# Shaping a minibinder for ribosome-recycling factor

Our target is bacterial ribosome-recycling factor.

Target sequence: MDENQIKERMQQVLELVRQDIGTIRTGRATPSLVEDIMVDAYGGVSKLRILELASITAPDPQTLIIIPWDKQVVGEIRKGIEAANTGLSPVISGEIIRINLPPMTTEDREKYVKLLHQKLESGRVMVRQARQDANHEIKKANADKTVSEDEKIRREKQVQELTDQHIEQIEQIGKAKEQELLKI

Starting binder: AREELQALFDETMRAIEVEGDLERGKRLLERYRALAERHRHESEELRDFAIQRIVKIVRALARLFNQ

Computed backbone of the complex, before any changes:
């Protein structure tokens, strides 16, 4: 695994971490809670994101309003939200969908912070595994005499620097999300 | 990227509305979605442009499916 492959693998971990923690509910109604939910509309011809079917607004911190541009898909959007197992309770009101978010308790908030930390740690483990795999290849190349001892040391240092950089980025991503979770 | 999205949109709508080819229309929609995703962060205007076209494609597919 060369340096560029290691960077790409670690960057893929960062993108996975960002996607994974983006699904964790905050204490405020935002379009991001539902906008990427897949809906089987128009007889299931293709799956569509709610972002593609509707305007999503949050008129107050505990309410989401979904206004489909095509009222024929109101039922399909509601079903998609229910099937996503989000814990959200969509209610059809005429041509729109209203979602009222229950207040987040202190216990719920603590639960989501623990979940956040578990997901961040999983990402850090994946970065460290990439480091271990790269160092294993470097040590093997040195033992096979295709890489000098000086070059082995240099490459191991570069891999460690990449590791530290990506761990720091995971930390920063996590701190930003944690602040969102603790915000009322 | 707008030019690529417009060209693929035109090809997709031709397959659906002129040729009546539901399966090719579905495959082209998936290609369109992938292309739009690669450019998702370039601008808000480009993102909205792509979303509007995806919706038009799906409506055309639904009309073809219901014939």
């Amino acid at each position: 695994m060369d340096e560029n492959q290691i960077k790409e693998r670690m960057q893929q971990v960062l993108e996975l971490v960002r996607q994974d923690i983006g699904t964790i509910r905050t204490g405020r109604a935002t379009p991001s809670l539902v906008e990427d939910i897949m809906v089987d509309a128009y007889g299931g011809v293709s799956k569509l994101r709610i972002l593609e079917l509707a305007s999503i607004t949050a008129p107050d911190p505990q309410t989401l309003i979904i206004i489909p541009w095509d009222k024929q898909v109101v039922g399909e959007i509601r079903k998609g939200i229910e099937a996503a197992n989000t814990g959200l309770s969509p209610v059809i009101s005429g041509e729109i969908i209203r979602i009222n978010l229950p207040p987040m308790t202190t216990e719920d908030r603590e639960k989501y912070v623990k979940l956040l930390h578990q997901k961040l740690e999983s990402g850090r483990v994946m970065v460290r595994q990439a480091r271990q795999d790269a160092n294993h290849e470097i040590k093997k190349a040195n033992a096979d005499k295709t890489v000098s001892e000086d070059e082995k040391i240099r490459r191991e240092k570069q891999v460690q620097e990449l590791t530290d950089q990506h761990i720091e980025q995971i930390e920063q991503i996590g701190k930003a999300k944690e602040q969102e979770l603790l915000k009322i | 990227a707008r030019e690529e999205l417009q060209a693929l949109f035109d090809e997709t709508m031709r397959a659906i509305e002129v040729e009546g080819d539901l399966e090719r229309g579905k495959r082209l929609l998936e290609r369109y979605r992938a292309l739009a995703e690669r450019h998702r962060h370039e601008s808000e205007e480009l993102r909205d442009f792509a979303i509007q076209r995806i919706v038009k494609i799906v409506r055309a597919l639904a009309r073809l499916f219901n014939q």

Every structure and outcome here comes from a model's prediction, and none from an experiment.

## 1. K26M and F65L

We begin with two swaps in the binder, K26M in helix 2 and F65L in helix 3. The starting design has no reliable placement on the target, so we cannot say what either old residue touches.

This mutant is predicted to bind more weakly. Its placement is also uncertain, leaving no contacts to explain why. The starting design remains the current lead.

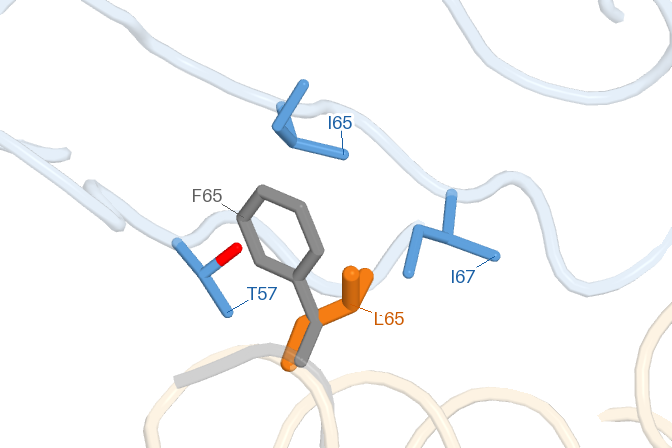
F65L near target T57, I65 and I67, with the old binder laid onto the new pose; in close-ups, old side chains are gray, new ones orange and target residues blue. These views use one predicted model apiece and draw its polar contacts as dashes; the discussion ignores those that don't recur across predictions.

## 2. L61F

Next, an aromatic ring replaces L61 in helix 3, a leucine whose partners are still unknown.

Predicted affinity stays about the same. The model still cannot place the binder with confidence, and we keep leucine.

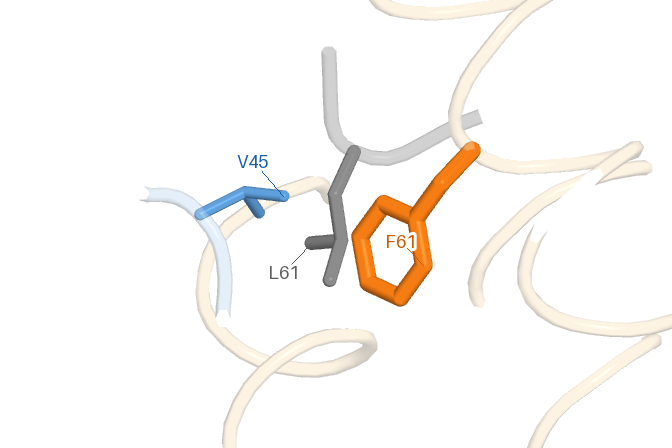
L61F beside target V45.

## 3. R33Q

R33Q removes a positive charge from helix 2. Again, we have no dependable contacts for the old residue.

The swap is expected to reduce affinity. With both poses unsettled, the cause is unclear, and arginine stays.

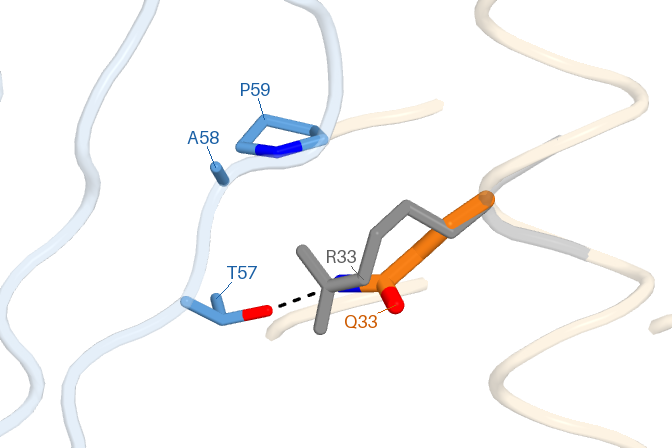
R33Q near target T57, A58 and P59, with the old binder laid onto the new pose.

## 4. R40W and L61Y

Now we add two aromatics, R40W in helix 2 and L61Y in helix 3. Neither old side chain has an established partner.

The pair comes out behind in the prediction. No trustworthy pose emerges, and we cannot divide the blame, so both swaps are dropped.

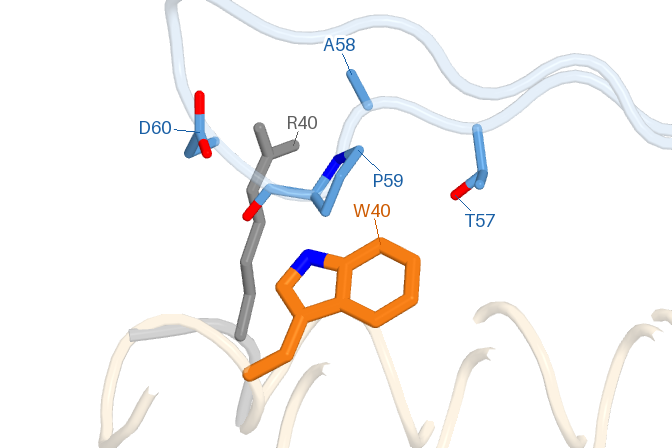
R40W near target T57, A58, P59 and D60, with the old binder laid onto the new pose.

## 5. V58A

V58A trims a branched side chain in helix 3 to a methyl group. The valine's contacts are likewise unresolved.

This mutant is predicted to bind more tightly and becomes the current lead. We now have a credible pose, with A58 resting against target Y42. The smaller side chain probably lets the helix approach that ring more closely.

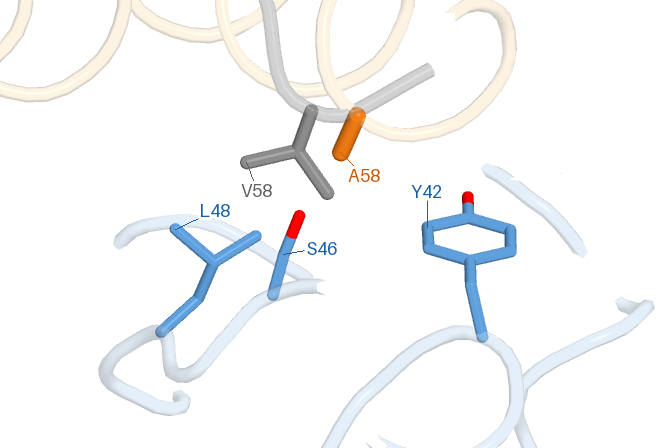
V58A with target Y42, S46 and L48.

## 6. L29S

Back in helix 2, L29 only grazes target S46. L29S makes it small and polar.

Weaker binding is predicted, and the pose becomes uncertain again. Such a faint contact hardly explains that, though leucine may help hold the binder's own helices together. We keep it.

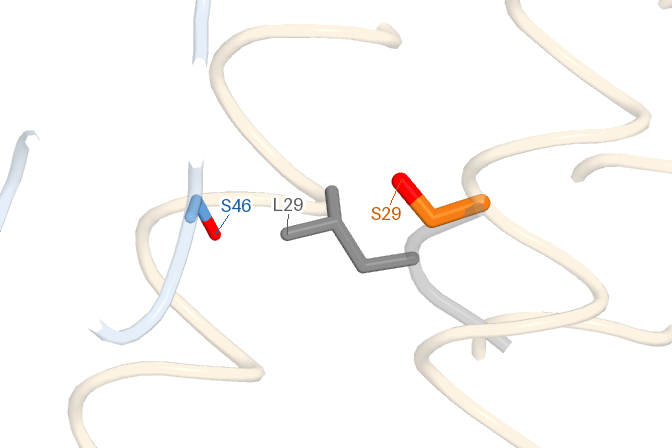
L29S beside target S46.

## 7. I51S and A62F

Here one side chain in helix 3 shrinks while another grows. Binder I51, which lies against target E52 and W69, becomes serine. Binder A62, which touches target Y42, becomes phenylalanine.

Together, the swaps are expected to enhance affinity greatly, and both enter the current lead. S51 keeps the old neighbors and hydrogen-bonds to the backbone of target L51, while F62 covers target Y42 and G43. Elsewhere, binder E30 and R33 gain hydrogen bonds to target S46, R33 also reaches the backbone of target K47, and binder F65 leaves target V45.

A small hydroxyl plausibly suits exposed backbone, and a broad ring suits a loop where glycine leaves room. We cannot credit either swap alone.

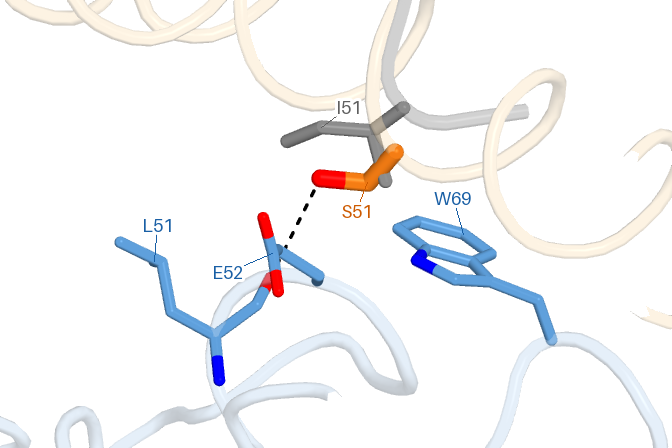
I51S with target L51, E52 and W69.

## 8. K56R

K56R exchanges one positive side chain for another in helix 3. The lysine makes no lasting contact with the target.

The prediction shows essentially no change. Arginine finds no stable partner either, which likely explains the tie, and the current lead stands.

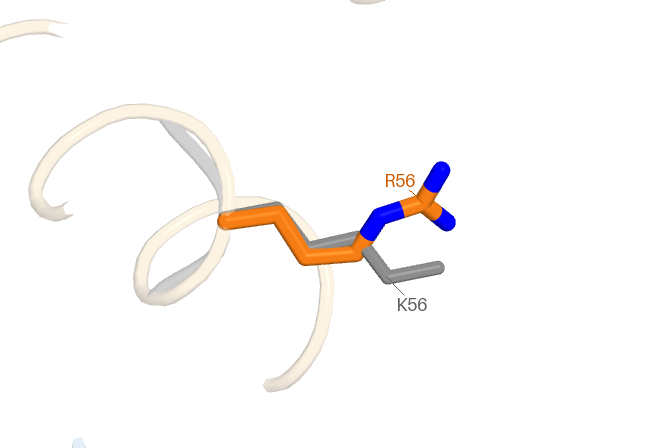
K56R, with no target residue near enough to draw.

## 9. L29V and R33I

Both swaps put branched hydrophobic residues into helix 2. L29 just brushes target S46, but R33 is busy. It hydrogen-bonds to target S46 and the K47 backbone, lies against L48 and forms a salt bridge with E52, despite the like charge of target R49 nearby.

This mutant falls far behind in the prediction and is discarded. It no longer has a reliable pose. Isoleucine cannot reproduce arginine's polar contacts, which is a likely cause, although L29V may contribute too.

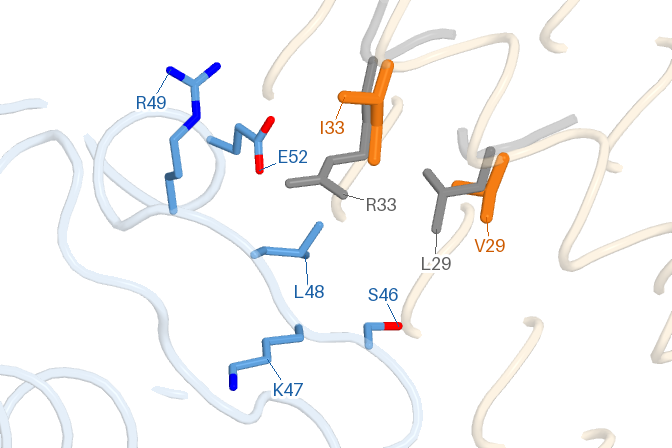
R33I and L29V with target S46, K47, L48, R49 and E52.

## 10. S51G and F62Y

S51G removes the side chain of a residue that touches target E52 and W69 and hydrogen-bonds to the target L51 backbone. F62Y adds a hydroxyl to the ring covering target Y42 and G43.

Expected affinity is about level, so we retain the current lead. G51 loses the hydrogen bond and only skims its neighbors, Y62 keeps the ring's contacts, and binder R47 settles against target L51. Perhaps the serine's bond is dispensable, or perhaps gains and losses cancel.

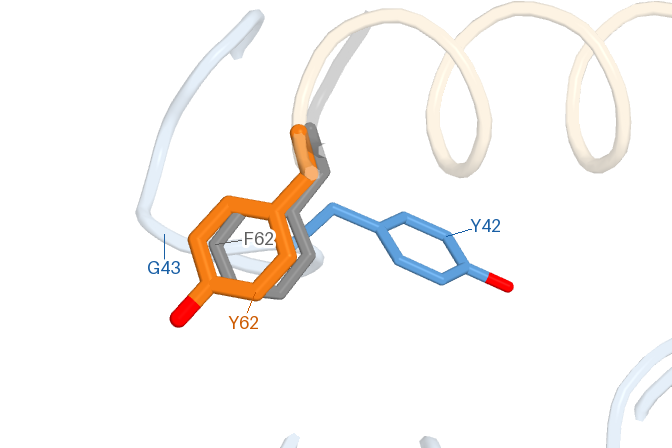
F62Y with target Y42 and G43.

## 11. Q52Y

Binder Q52, in helix 3, rests on target W69. Q52Y offers that tryptophan an aromatic neighbor.

The mutant is predicted to bind more weakly, and glutamine stays. Y52 still touches W69. Binder R40 even gains a salt bridge to target D36, and binder S51 a hydrogen bond to W69. These contacts don't explain the loss; a rigid ring may simply fit less comfortably.

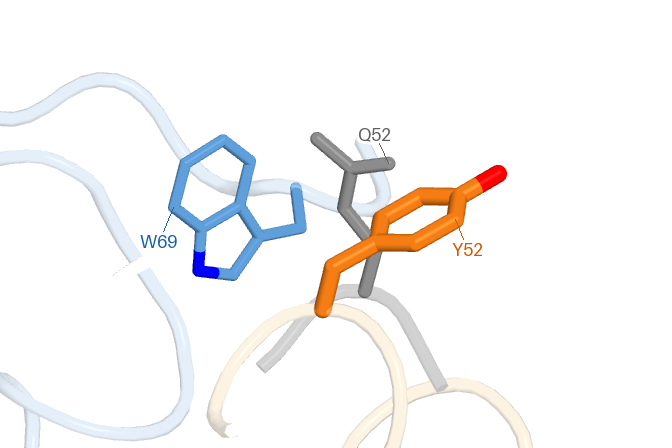
Q52Y beside target W69.

## 12. R47D and V55Q

In helix 3, R47D reverses the charge of a residue lightly touching target L51. V55Q puts a longer, polar side chain where valine nestles among target Y42, L53 and W69.

We see a large drop in predicted affinity, and neither swap is kept. D47 has no persistent partner. Q55 hydrogen-bonds to target Y42 and touches W69 and D70, but loses L53. Binder R59 and F65 gain packing contacts, while binder E30 and R33 lose their hydrogen bonds to the target's S46–K47 stretch.

Glutamine may be too long for this spot, or aspartate may be unwelcome on a surface with several acidic residues. The pair cannot tell us which.

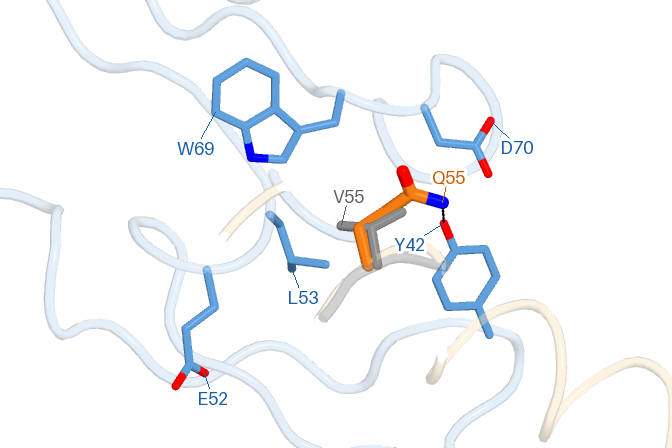
V55Q with target Y42, E52, L53, W69 and D70.

## 13. Q52F

We return to binder Q52, lying against target W69, and try phenylalanine.

This swap is expected to reduce affinity, so it is set aside. F52 still meets W69 but adds no new partner. Since tyrosine also falls behind, the difficulty is probably the ring itself rather than its hydroxyl.

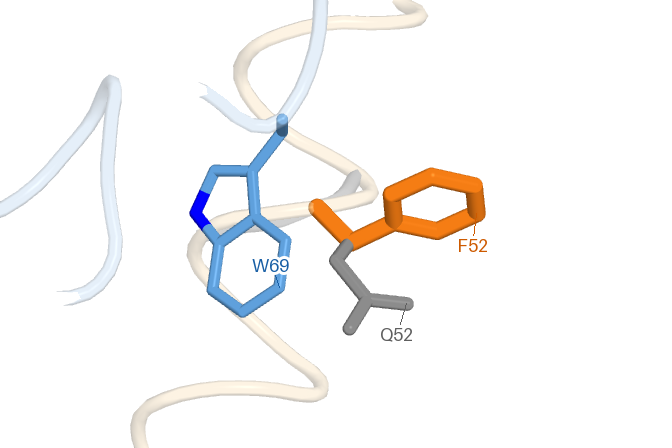
Q52F beside target W69.

## 14. L61Q

Binder L61 now sits against target V45. L61Q makes it polar.

The prediction puts this mutant roughly even with the current lead, which we keep. Q61 only brushes target V45 and S46, while binder F65 moves onto V45, possibly compensating. Binder E30 and R33 lose their hydrogen bonds to target S46 and K47, suggesting that those bonds are not essential.

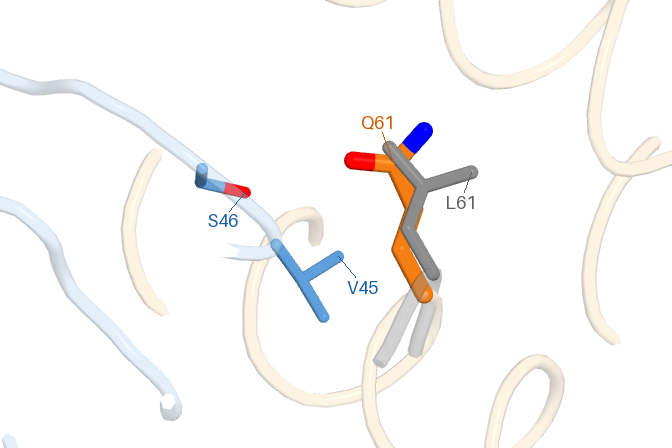
L61Q with target V45 and S46.

## 15. V55T

Binder V55 sits among target Y42, L53 and W69. V55T preserves its branched shape but replaces a methyl with a hydroxyl.

Tighter binding is predicted, and this mutant becomes the current lead. T55 gives up target L53, keeps Y42 and W69, and hydrogen-bonds to the backbone of target E52. Binder S51 bonds to that backbone too. Binder R40 gains a salt bridge with target D36 and binder R47 packs against target L51, though binder I54 leaves target L48.

Threonine probably succeeds by reaching the backbone while staying compact, which the longer glutamine does not do.

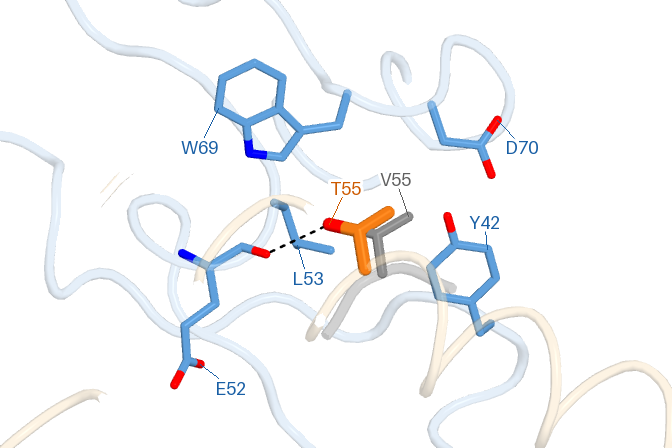
V55T with target Y42, E52, L53, W69 and D70.

## What this target wants

The best design carries I51S, V55T, V58A and A62F. It has a confidently modelled interface and is predicted to bind far more tightly than the start.

Final binder: AREELQALFDETMRAIEVEGDLERGKRLLERYRALAERHRHESEELRDFASQRITKIARALFRLFNQ

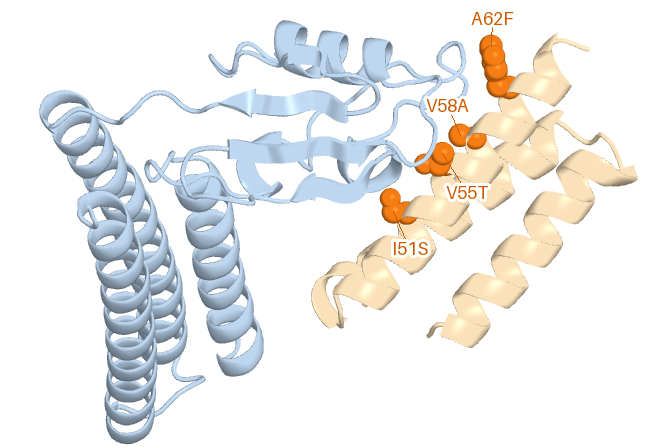
The final complex, with the target pale blue, the binder pale orange and side chains that differ from the start as orange spheres.

The predictions favor a close fit of helix 3 against target Y42 and W69. On the binder, that means alanine at 58 and a compact hydroxyl at 55, which reaches the target's backbone. They also favor a small residue at 51 together with an aromatic at 62, though those were only tested jointly. Binder 61 tolerates glutamine, and 56 takes either lysine or arginine.

Charged residues surround this center in the model. Binder R33 pairs with target E52, binder E37 with target R49, binder R40 with target E35 and D36, and binder R59 with target D70. Of these, only R33 was changed alone, and the predictions prefer keeping it.

They argue against rings at binder 52, serine at 29, and the combinations L29V with R33I and R47D with V55Q. Here, compact side chains that let the helix settle appear to matter more than simply adding contacts.